User: The target is a sulfotransferase domain-containing protein from Campylobacter concisus.

Target sequence: IDNLKVIVVDRDPRDLFLLNETHWNGASYICDTTNVYEYINWYKTMREHRKIEEKNNNVVYIMIEELIYEYDKSLECLYKFLGLAKDEHINKRQYFNPDVSKNWTRLWEKYPEYKKEVEIIMEHLNEYCYK

Starting minibinder: MLSRSEQIELLLFLIAEMSDDGFDGYPIGVDEETGIPFGVYDFDDGTIDPEALLDSDVDYDDYDSYEDYVEALVEYAAEALEEFRERRR

Here is the predicted structure of the unmutated complex.
Amino acid sequence: IDNLKVIVVDRDPRDLFLLNETHWNGASYICDTTNVYEYINWYKTMREHRKIEEKNNNVVYIMIEELIYEYDKSLECLYKFLGLAKDEHINKRQYFNPDVSKNWTRLWEKYPEYKKEVEIIMEHLNEYCYK
Amino acid sequence: MLSRSEQIELLLFLIAEMSDDGFDGYPIGVDEETGIPFGVYDFDDGTIDPEALLDSDVDYDDYDSYEDYVEALVEYAAEALEEFRERRR
């Protein structure tokens, strides 16, 4: 396909784990999170594709937290990547509102019952954690 | 039907919705000329699955052209976005 650009969206591995445990009831496409070490291995494997594809000018990687917490900077990056004129984006926050999406970040602060699993995730996946 | 600004907003919504639905790390294929998403890209075999972009009844095989499919998908996503906003009030 000649006009293809690809956007890969990643999420902090602590929040991805907790979304699966608390919201998706294990129904998401990610692996079974009952065993945190299997989850960690799965997450690393998923992110490994990023290293292979970083050389492709038609692929960009973003973390959803960048779009939420660094909204204007992320938009500038996407405009350049897609060749979009930023002046055409006049009704910002009409369909996507980062203030709403913040509710699904930093979930470890809302679910302290998963503290042990979060600490293990931070130990093994620190390089993929946002900030 | 959607203005250019609404198309951009729909892309941003779909990026967030994919992440919220556990499709993190899944590549979204985007038409370079329009900026409109048209499917989930598979790096291993270079294929695109338009139906994976949203859990919808909009079936790629029901349309005569990609443009007709994208218009239907955009309309479906706009309706889903309204339901999403009401759910998250």

Nothing here is measured: the structures and all effects on binding are computed predictions.

Does G25Y make this binder stickier to the target?

Reply: No, it is predicted to be about equally sticky, so the starting design remains the parent. G25, in the binder's first strand, pairs backbone to backbone with target V9. Tyrosine gives that up and only grazes target R50, while binder P27 gains packing on target V8, perhaps compensating.

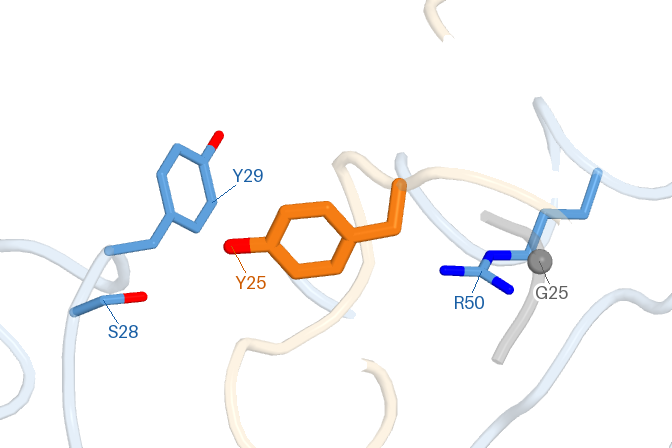
G25Y near target S28, Y29 and R50, with the old side chain gray, the new one orange and target residues blue. Dashes in these pictures mark polar contacts in a single prediction; the text counts only contacts that most of the models share.

User: Is the S5N, F13W mutant an upgrade or a downgrade for binding?

Reply: A predicted upgrade, and it becomes the parent. Both sites are in the first helix. N5 keeps serine's hydrogen bonds to the backbone of target I90 and N91 and adds packing on I90. W13 lies against target Y95 as phenylalanine did, but offers a broader ring. Either replacement could be responsible.

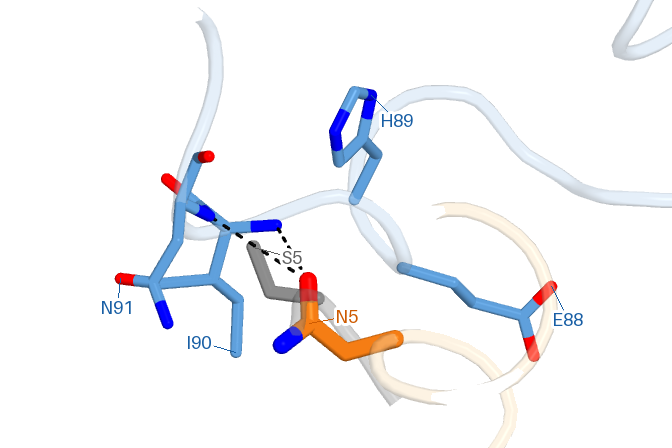
S5N beside target E88, H89, I90 and N91.

User: Compared with the parent, does N5S, S19D, F84Y improve binding?

Reply: No, predicted binding declines. Returning to serine loses the packing on target I90, and in the third helix Y84 loses phenylalanine's contact with target Y95. D19, in the first helix, trades a backbone hydrogen bond to target R11 for a salt bridge, which apparently does not rescue the combination.

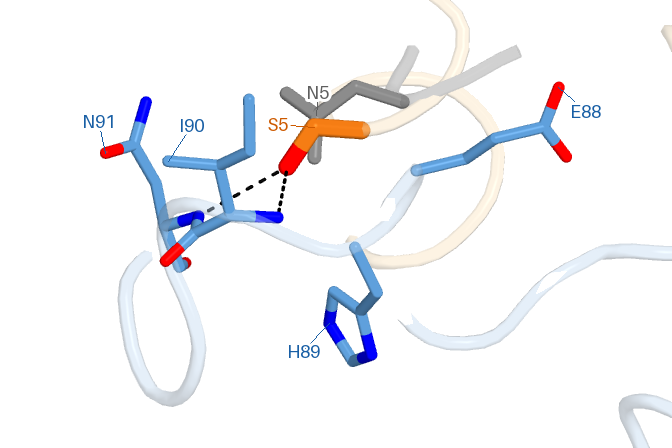
N5S beside target H89, I90 and N91.

User: Does L11M leave the target bound more firmly?

Reply: No, less firmly, by prediction. L11, in the first helix, rests on target I7. Methionine is also hydrophobic but is unbranched and more flexible, so it may fit less snugly. The mutant has no reliable modelled pose to confirm that.

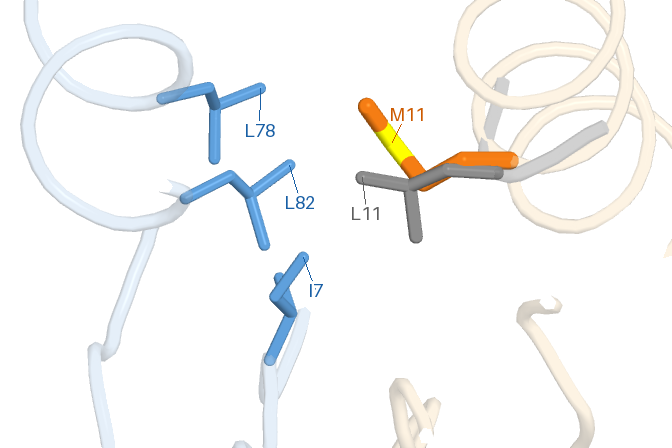
L11M with target I7, L78 and L82.

User: Should F23M, G25D, R89K count as a downgrade?

Reply: Yes, a predicted downgrade. In the parent, loop residue F23 leans on target Y29, G25 makes backbone hydrogen bonds to target V9 and R50, and R89 has no lasting contact. Losing the ring or charging the strand could hurt, but the mutant's placement is too uncertain to tell.

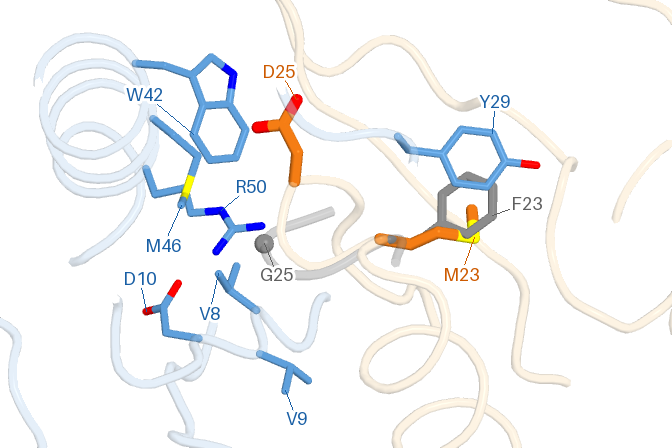
G25D and F23M near target V9, D10, Y29 and R50.

User: Estimate whether R89I improves, impairs or maintains binding.

Reply: It likely maintains predicted binding, and the parent stays. Neither arginine nor isoleucine at the binder's tail holds a steady contact with the target, which probably explains why removing the charge matters little.

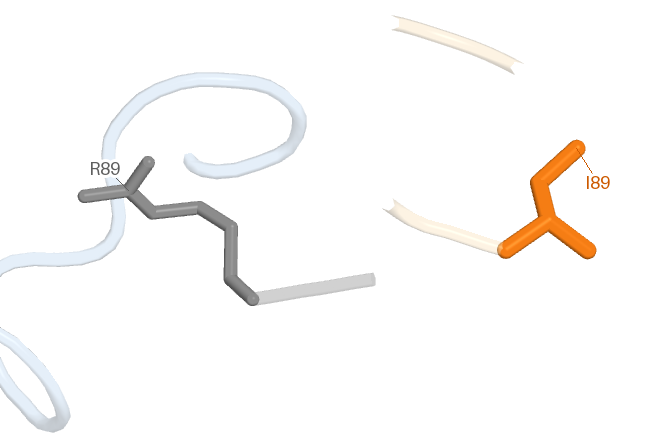
R89I, with no target residue close enough to draw.

User: Does I8E, E9M, F23Y make the binder stickier?

Reply: No, it is predicted to be far less sticky. In the parent's first helix, I8 packs against target L84 and H89, while E9 hydrogen-bonds to target N91 and touches Y95. The mutant puts a charge at a hydrophobic contact, removes a polar anchor and adds a hydroxyl to the ring facing target Y29. The first two look costly, but no dependable pose emerges and the effects cannot be separated.

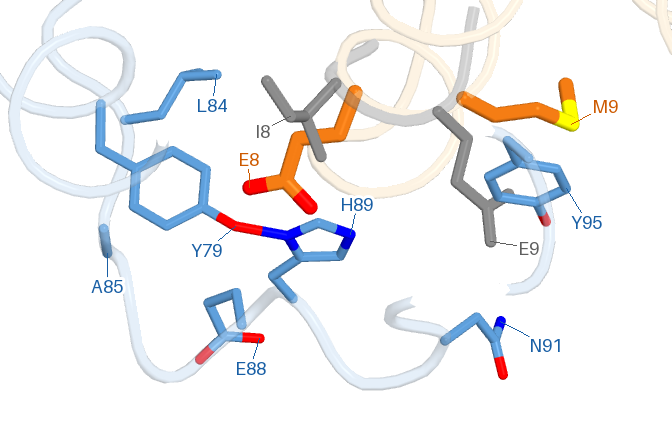
I8E and E9M near target L84, H89, N91 and Y95.

User: Is D24S an upgrade or a downgrade?

Reply: An upgrade in the predictions, and it is carried forward. D24, in the loop before the first strand, forms a salt bridge with target R11. Serine instead hydrogen-bonds to the backbone of R11 and still touches target L16. The pose shifts, and binder N5 gains a hydrogen bond to target Q94. A small, neutral side chain may let the binder settle better, even at the price of a salt bridge.

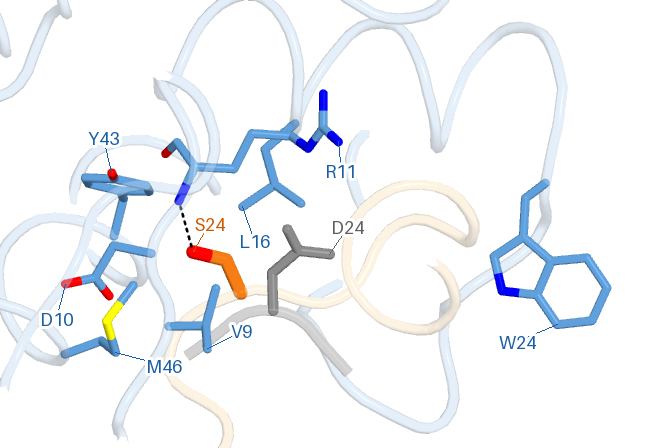
D24S near target D10, R11 and L16.

User: Does W13F, G22N improve on the parent?

Reply: No, predicted binding declines sharply. F13 still meets target Y95, with a smaller ring. In the loop, N22 reaches target S28 and I30 in place of glycine's backbone bond to target N20. Binder F23 loses target Y29, and binder Y26 loses its pairing with target V9. The loop may need glycine's flexibility, though the smaller ring could also contribute.

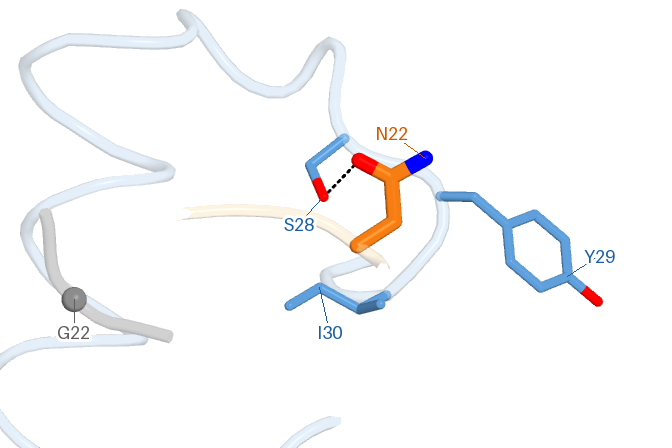
G22N near target S28, Y29 and I30.

User: Does E6I hold the target more firmly?

Reply: No, the modelled hold is less firm. E6, in the first helix, lies along target Y95, whereas isoleucine only brushes Q94 and Y95. Its shorter, branched side chain probably lacks the reach, so being more hydrophobic brings no benefit.

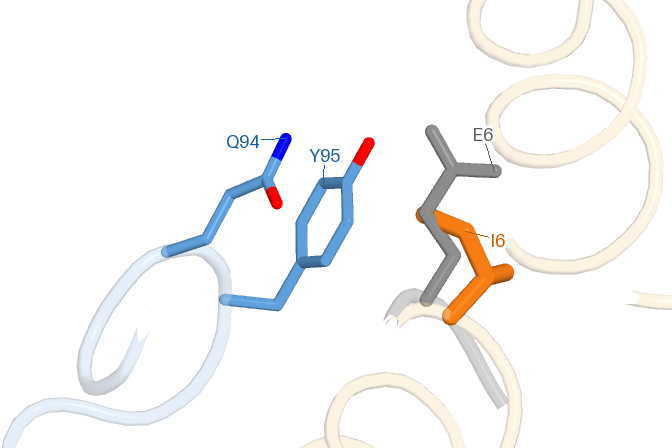
E6I beside target Q94 and Y95.

User: Is W13R a downgrade from the parent?

Reply: Yes, a computed downgrade. Arginine still packs on target Y95, but binder N5 loses its hydrogen bond to target Q94, and binder E9 loses its bond to the target's R93 backbone. A flexible, charged side chain may support this region less well than tryptophan's rigid ring.

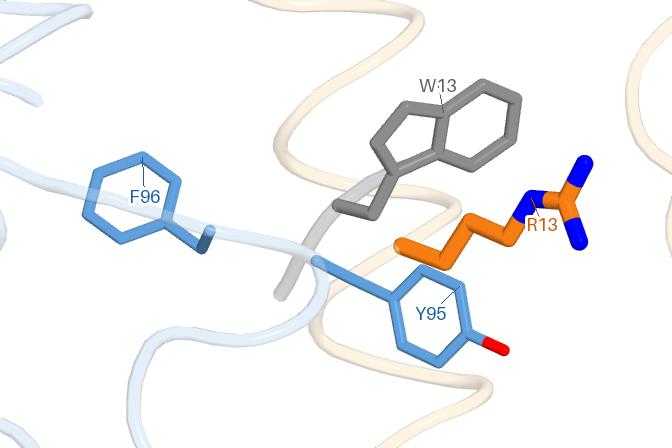
W13R beside target Y95 and F96.

User: What is the likely effect of G29A, V30I, F84L?

Reply: It likely improves predicted binding, and this mutant becomes the parent. In the first strand, I30 keeps valine's backbone pairing with target K5 and contact with L82, and its extra carbon adds packing on K5 and I7. A29 only skims the target, like glycine, and position 84 has no steady contact before or after. Binder Y41 also gains target L4 and V6, and binder F43 gains V8. Fuller hydrophobic packing is a plausible cause, but no replacement is tested alone.

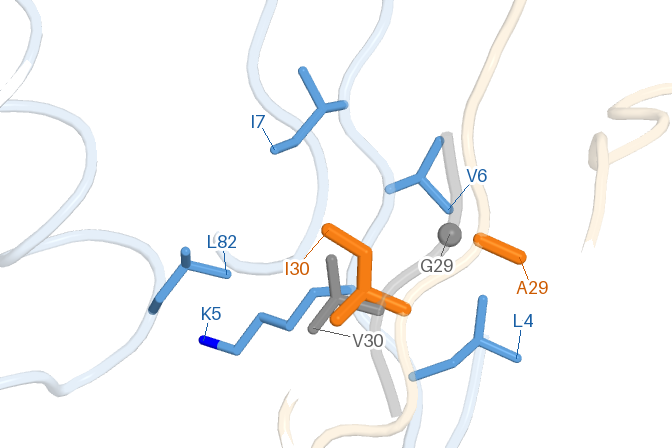
V30I and G29A along target L4, K5, V6, I7 and L82.

User: Does W13K make the binder stickier?

Reply: No, much less sticky, according to the prediction. Lysine still touches target Y95, yet the same hydrogen bonds from binder N5 and E9 disappear as with arginine. Touching Y95 is apparently not enough, and a broad aromatic face seems to suit it better than a positive chain.

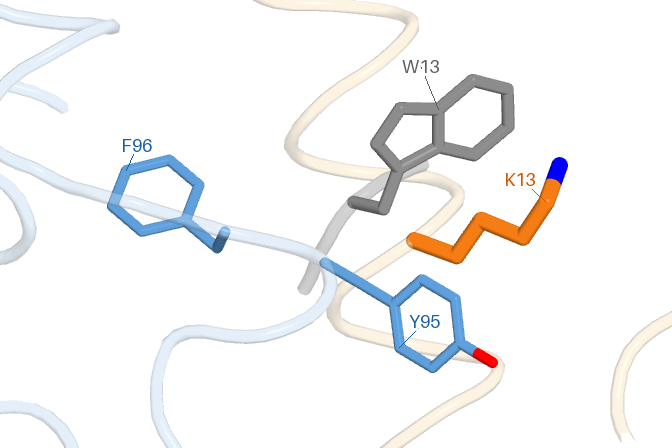
W13K beside target Y95 and F96.

User: Upgrade or downgrade for Y41D?

Reply: A large predicted downgrade. Y41, in the second strand, covers target I1, L4 and V6. Aspartate keeps none of these contacts, and binder F43 loses target V59. A short, charged side chain is probably a poor match for this hydrophobic patch.

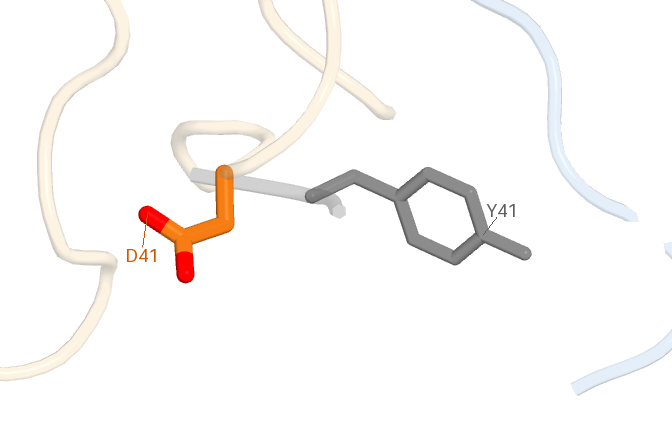
Y41D, with no target residue near enough to show.

User: Does binding improve with S19E, D42K, P50Y?

Reply: No, predicted binding falls steeply. S19 hydrogen-bonds to target R11 and packs on I64, while glutamate offers only a salt bridge to R11. Position 42, in the second strand, stays out of steady contact, and Y50, in the second helix, newly reaches target I1 and L4. The pose shifts, and binder N5 loses target N91 and Q94. Both mutants with an acid at 19 fare worse, though each carries other replacements.

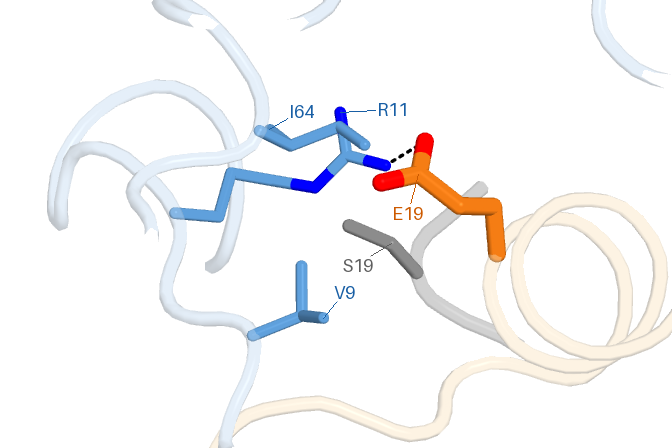
S19E near target V9, R11 and I64.

User: Is the target bound more firmly with R4K, N5A?

Reply: No, far less firmly in the model. At the start of the first helix, R4 forms a salt bridge with target E88; lysine loses it despite the same charge and touches target L84 instead. Alanine cannot make asparagine's side-chain hydrogen bonds, and the links to target I90, N91 and Q94 vanish. Either loss could matter.

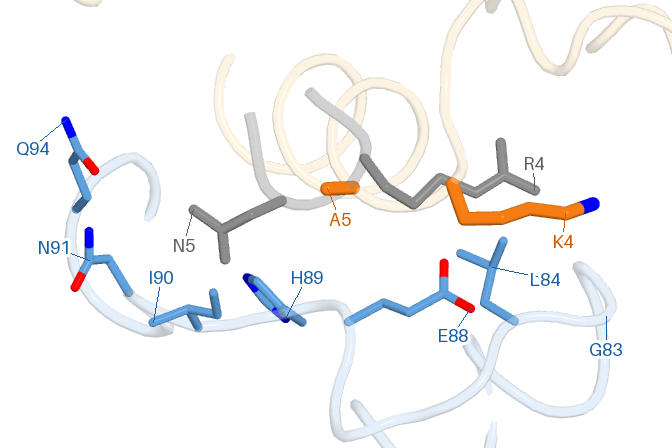
N5A and R4K near target L84, E88, I90, N91 and Q94.

User: Should N5A, W13K be considered a downgrade?

Reply: Yes, a large one by prediction. A5 again drops the hydrogen bonds and just grazes target E88, while K13 stays on target Y95. The pose moves, and binder E9 loses target K92 and R93. W13K is already very damaging alone, so alanine's share is unclear.

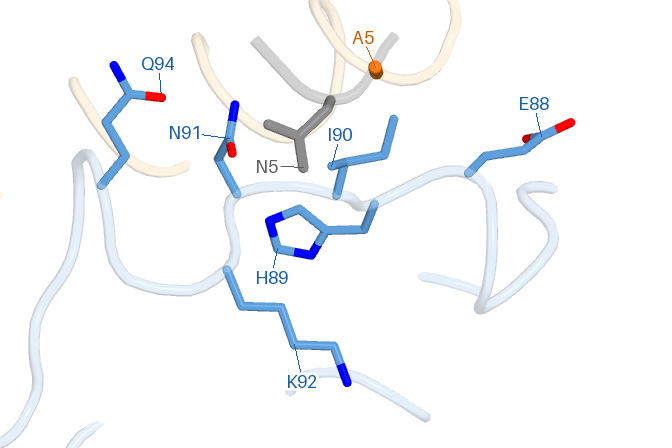
N5A near target E88, I90, N91 and Q94.

User: Does R4K, I8L, P50Y improve, impair or maintain binding?

Reply: It likely impairs predicted binding, and severely. K4 touches target L84 and E88 but again forms no salt bridge. L8 keeps isoleucine's contacts with target L84 and H89 and adds Y79, while Y50 scarcely reaches target I1. The missing salt bridge is one suspect, though replacing proline might also disturb the binder's own shape.

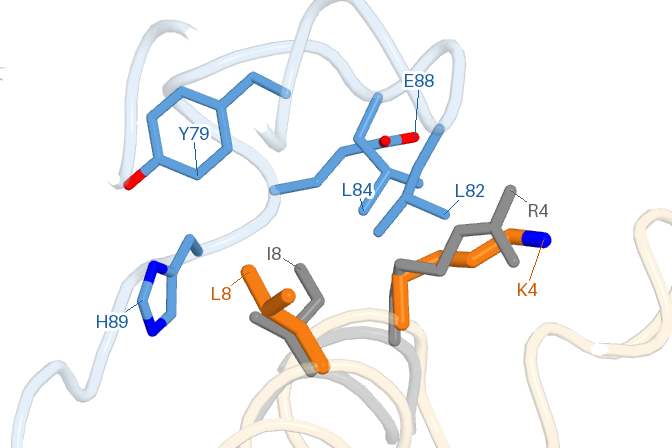
I8L and R4K near target Y79, L84, E88 and H89.

User: Does P27Q, Y41F make the binder stickier?

Reply: No, it is predicted to be far less sticky. Q27, in the first strand, touches target V8 as proline does, but F41 loses tyrosine's packing on target I1, L4 and V6. The pose shifts, and binder N5 loses its bond to target Q94. Either tyrosine's hydroxyl or proline's rigidity may help hold the arrangement together.

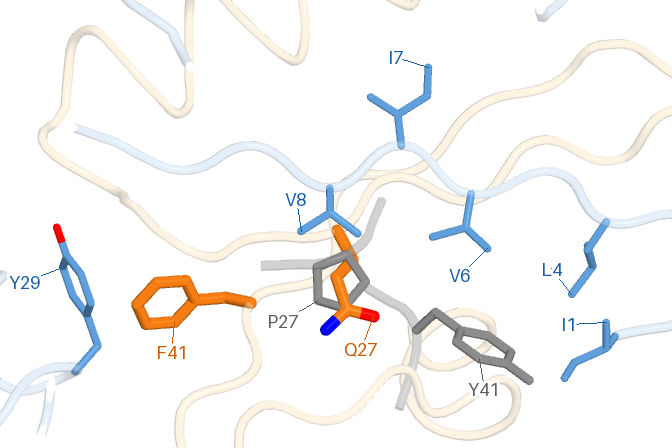
P27Q and Y41F near target I1, L4, V6 and V8.

User: Which design is best overall?

Reply: The one carrying S5N, F13W, D24S, G29A, V30I and F84L. It is predicted to bind far better than the start, with a confidently modelled interface.

Its sequence is: MLSRNEQIELLLWLIAEMSDDGFSGYPIAIDEETGIPFGVYDFDDGTIDPEALLDSDVDYDDYDSYEDYVEALVEYAAEALEELRERRR

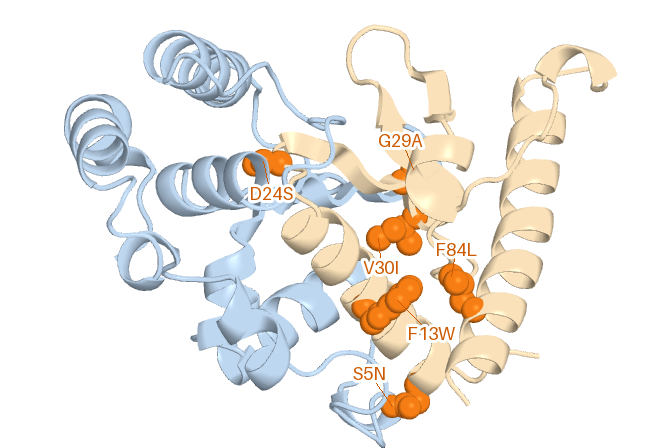
The final complex, with the target pale blue, the binder pale orange and side chains that differ from the start as orange spheres.

User: What does this target want from a binder?

Reply: The predictions favor a helix and a strand working together. On the helix, they favor R4 for a salt bridge to target E88, N5 and E9 for hydrogen bonds along target H89 to F96, and long E6 and aromatic W13 against target Y95. Hydrophobic I8, L12, I15 and A16 meet target L84, L67, V9 and F96, respectively.

The binder's strand pairs with the backbone of target K5, I7 and V9, with hydrophobic I30 reaching I7 and L82. Beside it, binder Y41 covers target I1, L4 and V6. Near target R11, the predictions favor small, polar S24 in a design that retains S19, the D20 salt bridge and flexible G22.

They disfavor positive charge at binder position 13, aspartate at 41, isoleucine at 6 and methionine at 11. Lysine at 4, alanine at 5 and acids at 8 or 19 also look risky, though they appear only in combinations. A new salt bridge or extra contact seems to offer little if the existing hydrogen bonds and packing are lost.